# Nanobody edits against a DUF465 domain-containing protein

The starting design was a nanobody (VHH) set against a mostly helical site on a DUF465 domain-containing protein from Hyphomicrobiales. All structures and binding effects described here were computed, and none was observed experimentally.

Target sequence: MSLSSHDLVEEFPGQAEQIRDLAAADLHFSNAVAAYTEVNREVLRIESEMEPASDEYLETLKKKRLRHLDEIHEKLLRQRHTGT

Starting design: QVQLQESGGGLVQAGGSLRLSCAASGRTDSTTFMGWFRQAPGKEREFVATIIVSLGFAYYTDSVKGRFTISRDNAKNTVYLQMNSLKPDDTAVYYCAAIKSVYGGSNEPEAYNYWGQGTQVTVSS

The predicted pose of the binder on its target:
């Protein structure tokens, strides 16, 4: 299993421009993108052993990351269904 | 413990351009948003633009969309506001601001932890 950076662009291949455009139009979406990015940076610091953390805390962060990712995904799907 | 210093303000004719800069120093490594606000005489401070520092994704108030561009140079810890097609209504003191938390709206001044001293932009007709 390869290690993934969980970079937002890697999670949504080919959709970087759509994400940028939606963040520019929807402040709530912009906040969700920032929240994902910050949680992912913390997870990566812990997994790289730059910061100590319990397994339970790391698991909590990964769940938070997944919740933000799901929110972003749902918003992207809605825009695709409502586009002309 | 972040210090912000704006520059680039001045007097410009309507239709002209200015570029504002905001240099950040101190503990800048965890700043989530940086943005610009403005305050005209007798009015409340209003949101102009914000940028997600790590991604460079921007959000603008409606009145400046298409005319202003916010950007960041990560190597310099500096955020810019390129202001084109300036109008007299853009006359204000422009403030740079930064936050470390994503809680609350990035368009609300109360969400911002750090503020610059402001730079005057005057647009003559």
């Amino acid at each position: 299993m390869s290690l993934s950076s969980h970079d937002l662009v890697e999670e949504f291949p080919g959709q970087a421009e759509q994400i940028r455009d939606l963040a520019a139009a929807d402040l709530h979406f912009s906040n969700a993108v920032a929240a994902y990015t910050e949680v992912n940076r913390e997870v990566l610091r812990i997994e790289s052993e730059m910061e100590p953390a319990s397994d339970e805390y790391l698991e909590t962060l990964k769940k938070k990351r997944l919740r933000h990712l799901d929110e972003i995904h749902e918003k992207l799907l809605r825009q695709r269904h409502t586009g002309t | 413990q972040v210090q912000l210093q704006e520059s680039g303000g001045g007097l410009v004719q309507a239709g002209g351009s200015l570029r504002l800069s905001c240099a950040a120093s101190g503990r800048t490594d965890s700043t989530t948003f940086m943005g610009w606000f403005r305050q005209a005489p007798g009015k409340e401070r209003e949101f102009v633009a914000t940028i997600i520092v790590s991604l460079g994704f921007a959000y603008y108030t409606d009145s400046v969309k298409g005319r202003f561009t916010i950007s960041r140079d990560n190597a310099k810890n500096t955020v810019y506001l390129q202001m084109n097609s300036l109008k007299p209504d853009d006359t204000a003191v422009y403030y740079c601001a930064a936050i470390k938390s994503v809680y609350g709206g990035s368009n609300e001044p109360e969400a911002y932890n750090y503020w610059g001293q402001g730079t005057q932009v005057t647009v003559s007709s």

Numbering runs sequentially along each chain, without an antibody scheme. In CDR1, D29 made a backbone hydrogen bond with target R41, T32 lay against target E38, and F33 against target A34. In CDR2, I52 covered target V33 and A34, F57 met target I19, R20 and A23, and Y59 rested on target A24, D26 and L27. In CDR3, V102 contacted target A34 and A35, Y103 hydrogen-bonded to target K64, and N107 leaned on target L27.

## 1. F57I and Y59F

F57I with Y59F was predicted to be deleterious. The mutant could not be placed reliably on the target. It had lost both the ring beside target I19, R20 and A23 and the tyrosine hydroxyl, and either loss could have mattered.

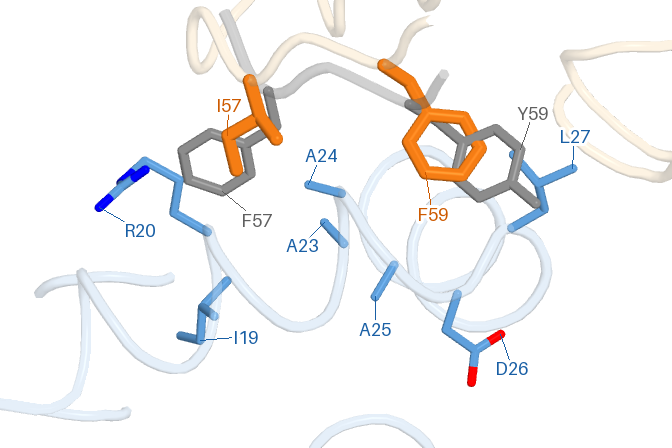
F57I and Y59F near target I19, R20, A23 and L27, with old side chains gray, new ones orange and target residues blue. Only one of the repeated predictions is pictured each time, with dashes for its possible hydrogen bonds; only those that persist from model to model count as bonds in the text.

## 2. Y59K and G105T

Y59K with G105T came out behind in the prediction, and its position became uncertain. Lysine replaced the broad ring on target A24, D26 and L27 with a flexible, charged chain. Threonine added a branch where glycine had grazed target N31, and the effects could not be separated.

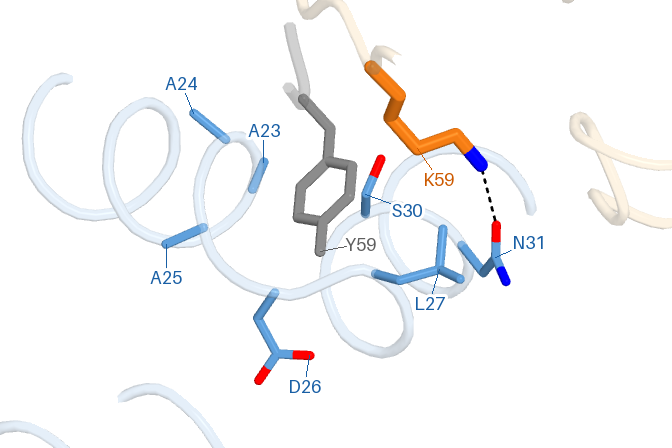
Y59K beside target A24, D26 and L27.

## 3. D29E

D29E was predicted to be neutral and was not kept. The longer acid only brushed target R41, losing the backbone hydrogen bond, while binder T32 and V102 lost their packing. The contacts do not explain why this cost so little.

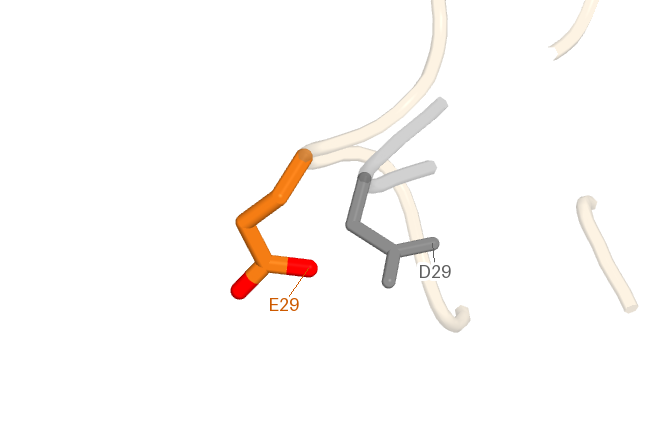
D29E, with no target residue near enough to draw.

## 4. F57H and S106N

F57H with S106N was predicted to be damaging, and no dependable binding mode emerged. Histidine kept a ring but made it smaller and more polar, perhaps a poor match for target I19 and A23. Asparagine also enlarged a CDR3 residue that had skimmed target L27 and N31.

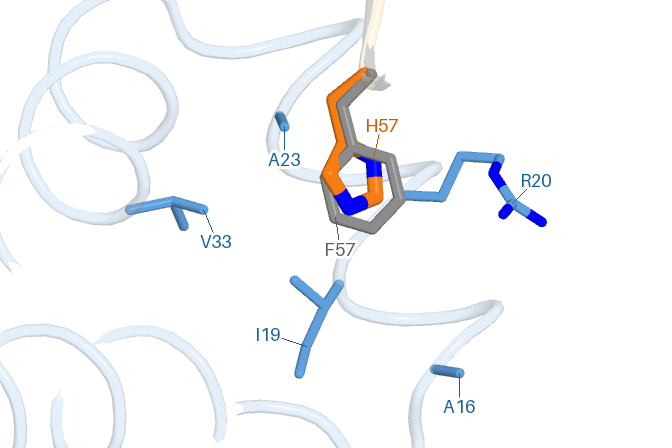
F57H overlaid on the earlier pose, near target I19, R20 and A23.

## 5. Y59W

Y59W came out behind in the prediction, with no clear placement. Being aromatic was not enough: the surface at target A24, D26 and L27 may suit the particular size or hydroxyl of tyrosine.

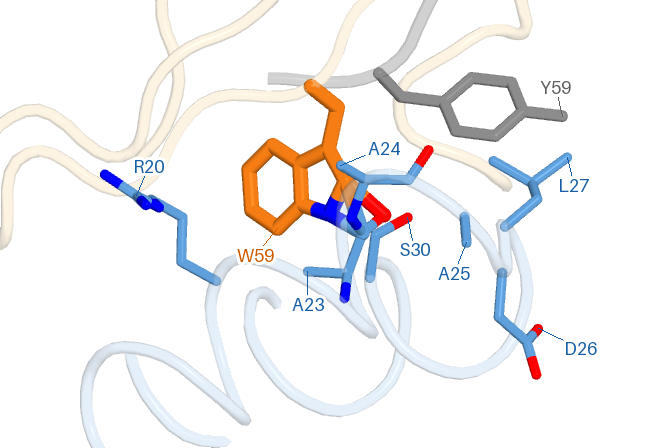
Y59W beside target A24, D26 and L27.

## 6. D29E and Y59I

D29E with Y59I was predicted to be deleterious and left the complex ill-defined. Because D29E alone had been neutral, the likelier cause was isoleucine, whose short, branched chain may not cover target A24, D26 and L27 as tyrosine did.

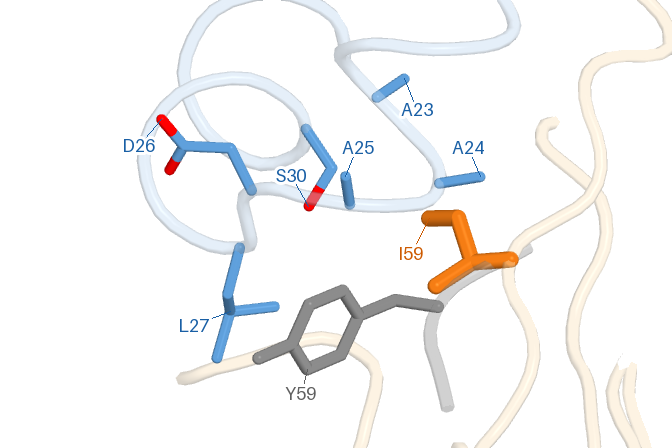
Y59I near target A24, D26 and L27.

## 7. Y59P

Y59P was predicted to be damaging, and the model found no convincing fit. Proline removed the ring that had reached target L27, and it may also have distorted the binder's backbone.

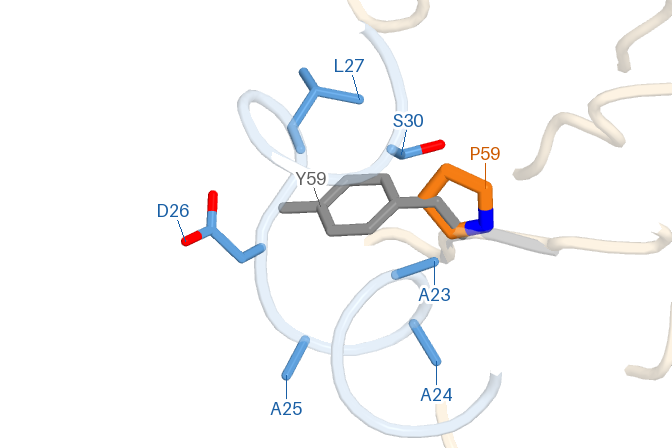
Y59P superimposed on the earlier pose, near target A24, D26 and L27.

## 8. G105A and S106L

G105A with S106L was predicted to be tolerated, but brought no gain and was dropped. Alanine, like glycine, only grazed target N31. Leucine went further than serine's light touch, settling against target S30 and N31 with a backbone hydrogen bond to the latter. Binder I52 lost its packing with target A34, and V102 with target A35, possibly offsetting that.

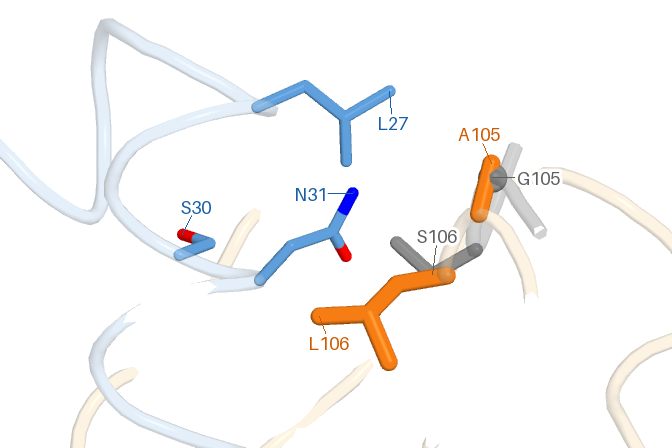
G105A and S106L beside target L27, S30 and N31.

## 9. I52V and N107W

I52V with N107W came out behind in the prediction, without a trustworthy docking position. Valine shortened the side chain covering target V33 and A34, while tryptophan added considerable bulk beside target L27. A gap, crowding or both could have been responsible.

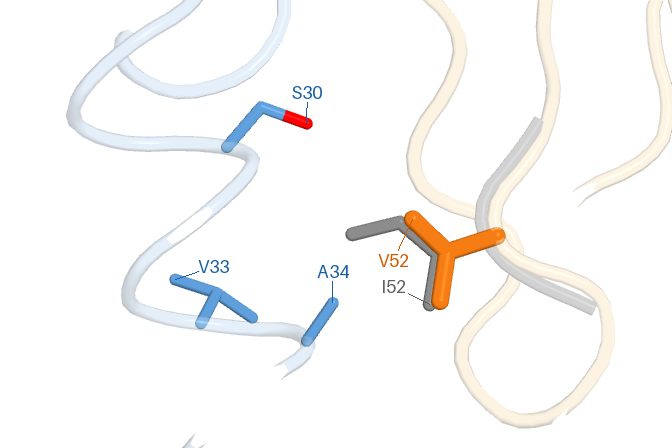
I52V laid onto the earlier pose, near target S30, V33 and A34.

## 10. F57L

F57L was predicted to be deleterious, and the binder's placement became unreliable. Leucine is hydrophobic too, which suggests that the patch at target I19, R20 and A23 favored the reach and flat face of phenylalanine.

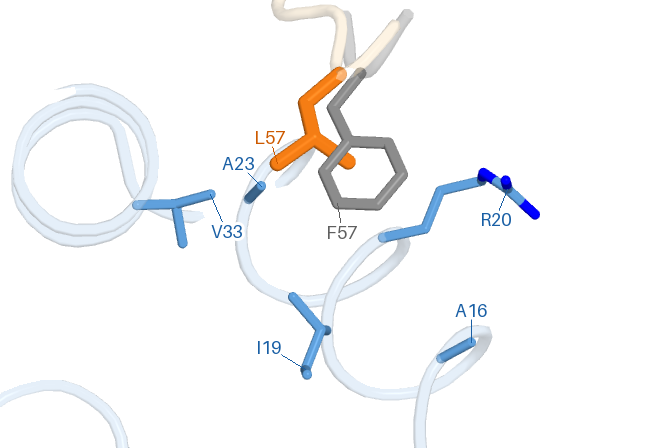
F57L overlaid on the earlier pose, near target I19, R20 and A23.

## 11. I52V and Y59R

I52V with Y59R was predicted to be damaging, leaving no well-defined complex. Arginine might in principle pair with target D26, but that exchange removed the tyrosine ring, and valine trimmed the cover over target V33 and A34 at the same time.

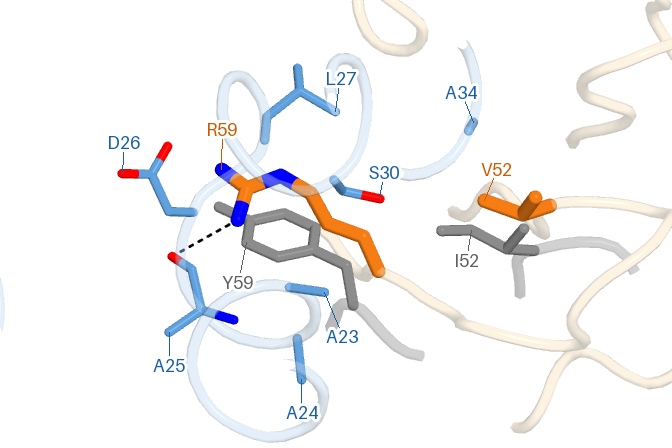
I52V and Y59R near target D26, L27 and A34.

## 12. F57E and G104T

F57E with G104T came out behind in the prediction, and its orientation was unresolved. Glutamate put a charge by the nonpolar target I19 and A23, which the nearby target R20 may not have compensated. Threonine may also have restricted CDR3 where glycine had brushed target N31.

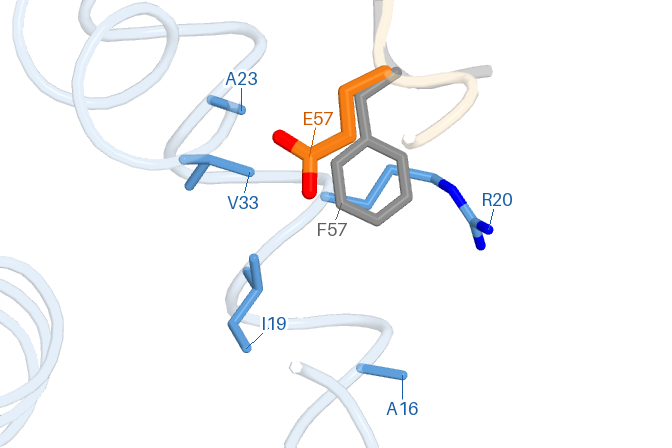
F57E superimposed on the earlier pose, near target I19, R20 and A23.

## 13. A58T and S101R

A58T with S101R was predicted to be beneficial, and the mutant became the best design so far. In CDR2, threonine skimmed target A23 and A24 as alanine had. In CDR3, neither serine nor arginine held a steady contact, and elsewhere binder F57 lost its packing with target A23. The contacts did not explain the gain, though the added positive charge may have suited acidic target E38 and E42.

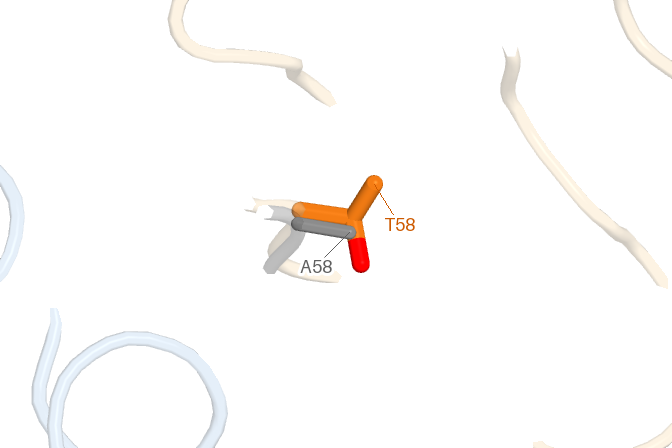
A58T, with no target residue within drawing range.

## 14. S106L and N107H

S106L with N107H was predicted to be strongly damaging, and no credible arrangement remained. In the best design so far, S106 hydrogen-bonded to target N31 and N107 lay against target L27. Leucine's earlier tolerance casts suspicion on histidine, but serine's hydroxyl may have mattered more in this background.

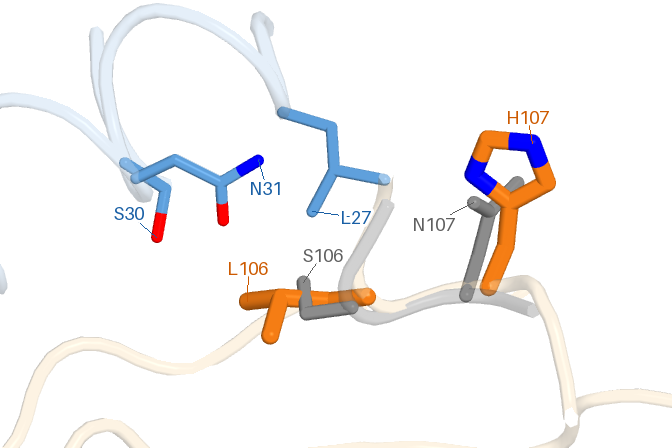
S106L and N107H laid onto the earlier pose, near target L27, S30 and N31.

## 15. L55A and Y59E

L55A with Y59E came out far behind in the prediction, with no settled position. Alanine shortened a CDR2 side chain that had lightly touched target V33 and T37. Glutamate removed the ring from target A24 and L27 and may have been repelled by target D26.

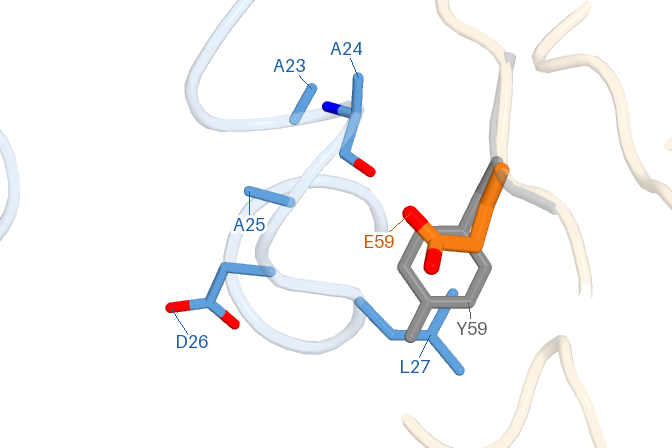
Y59E overlaid on the earlier pose, near target A24, D26 and L27.

## 16. F33I and K100V

F33I with K100V was predicted to be highly advantageous, and both edits were carried forward. Isoleucine kept phenylalanine's contact with target A34. Valine grazed target E38 and R41, where lysine had made no lasting contact, and binder T32 gained a hydrogen bond to target R41. Less bulk, or one less positive charge near that arginine, may have let the loops seat better, but neither edit was tested alone.

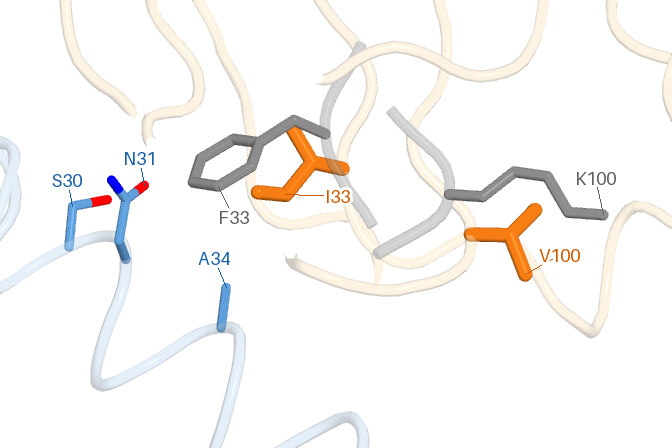
F33I and K100V, with target S30, N31 and A34.

## 17. T58A

The reversal T58A was predicted to be neutral, so threonine stayed. Either residue only skimmed target A23 and A24. The mutant did lose packing of binder F57 with target V33 and of Y59 with target D26, along with a salt bridge that R101 had by then formed with target E42. The result hints that S101R drove the gain in mutant 13, although the background had changed.

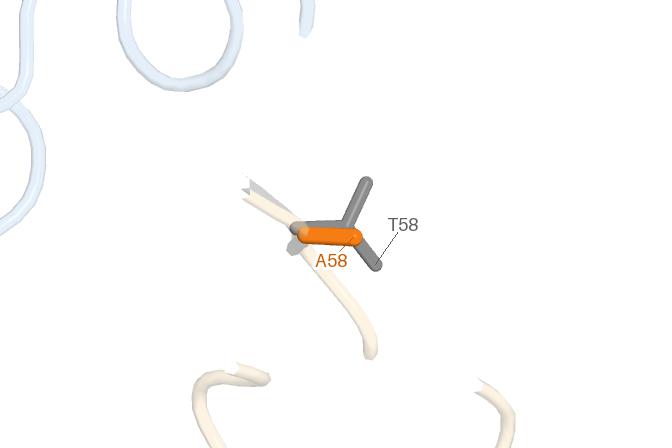
T58A, with no target residue close enough to show.

## 18. I52M and Y59D

I52M with Y59D was predicted to be severely deleterious, and the complex could not be modelled with confidence. Methionine replaced a compact, branched side chain at target V33 and A34 with a flexible one. Aspartate gave up the ring and put a probably unfavorable negative charge near target D26.

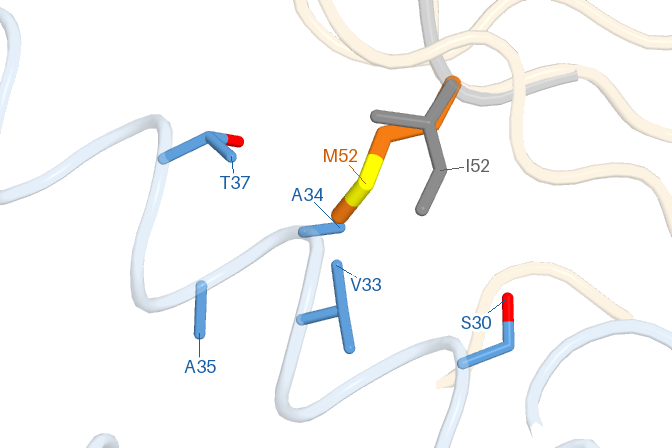
I52M superimposed on the earlier pose, near target V33, A34 and T37.

## 19. G105L

G105L came out ahead in the prediction and was kept. Where glycine had only brushed target N31, leucine lay against target L27, H28 and N31, and binder G104 gained a backbone hydrogen bond to target N31. Leucine probably reached surface that glycine, and alanine in mutant 8, left uncovered.

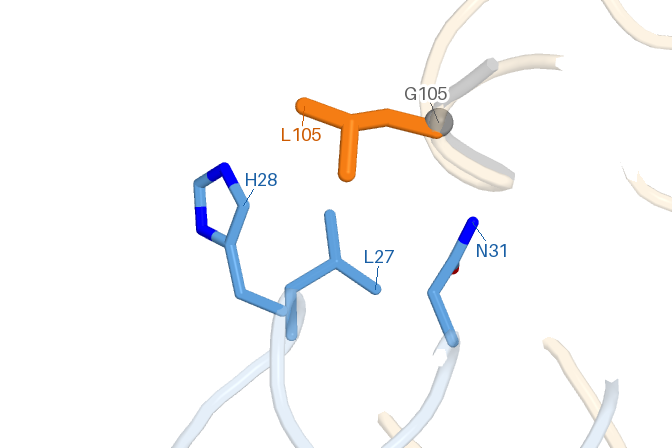
G105L beside target L27, H28 and N31.

## What this target wants from a binder

Mutant 19 was the best design overall, carrying F33I, A58T, K100V, S101R and G105L. It came out far ahead of the start in the prediction, with a confidently modelled interface.

Final design: QVQLQESGGGLVQAGGSLRLSCAASGRTDSTTIMGWFRQAPGKEREFVATIIVSLGFTYYTDSVKGRFTISRDNAKNTVYLQMNSLKPDDTAVYYCAAIVRVYGLSNEPEAYNYWGQGTQVTVSS

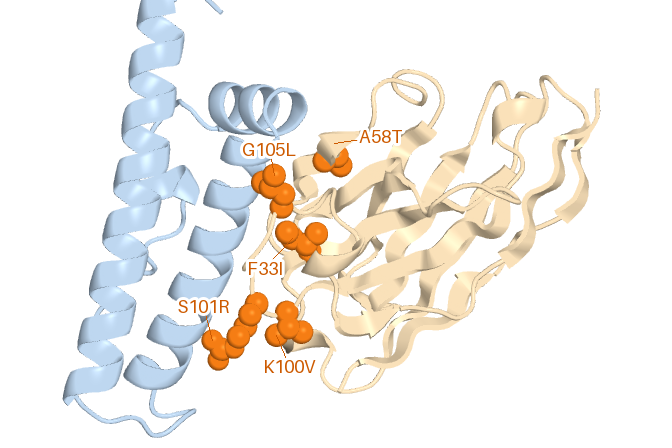
The final complex, with the target pale blue, the binder pale orange and side chains that differ from the start as orange spheres.

The predictions favor keeping the CDR2 aromatics: F57 against target I19, R20 and V33, and Y59 against target A24, D26 and L27. Around target V33, A34 and A35, they favor branched hydrophobic side chains at binder positions 33, 52 and 102, with L55 against target T37.

In CDR3, they favor leucine at 105 to cover target L27 and H28, beside G104 and S106, which hydrogen-bonded to target N31, and N107, which rested on target L27. At the charged end of the site, binder R101 formed salt bridges with target E38 and E42, while binder S30 (through backbone) and T32 hydrogen-bonded to target R41. Valine at 100 was favored together with I33.

The predictions argue most clearly against replacing F57 or Y59, even with another hydrophobic residue, since every mutant that did so fell behind. Changes at binder 52, 55, 104 and 107 also call for caution, though each was tried only alongside another edit.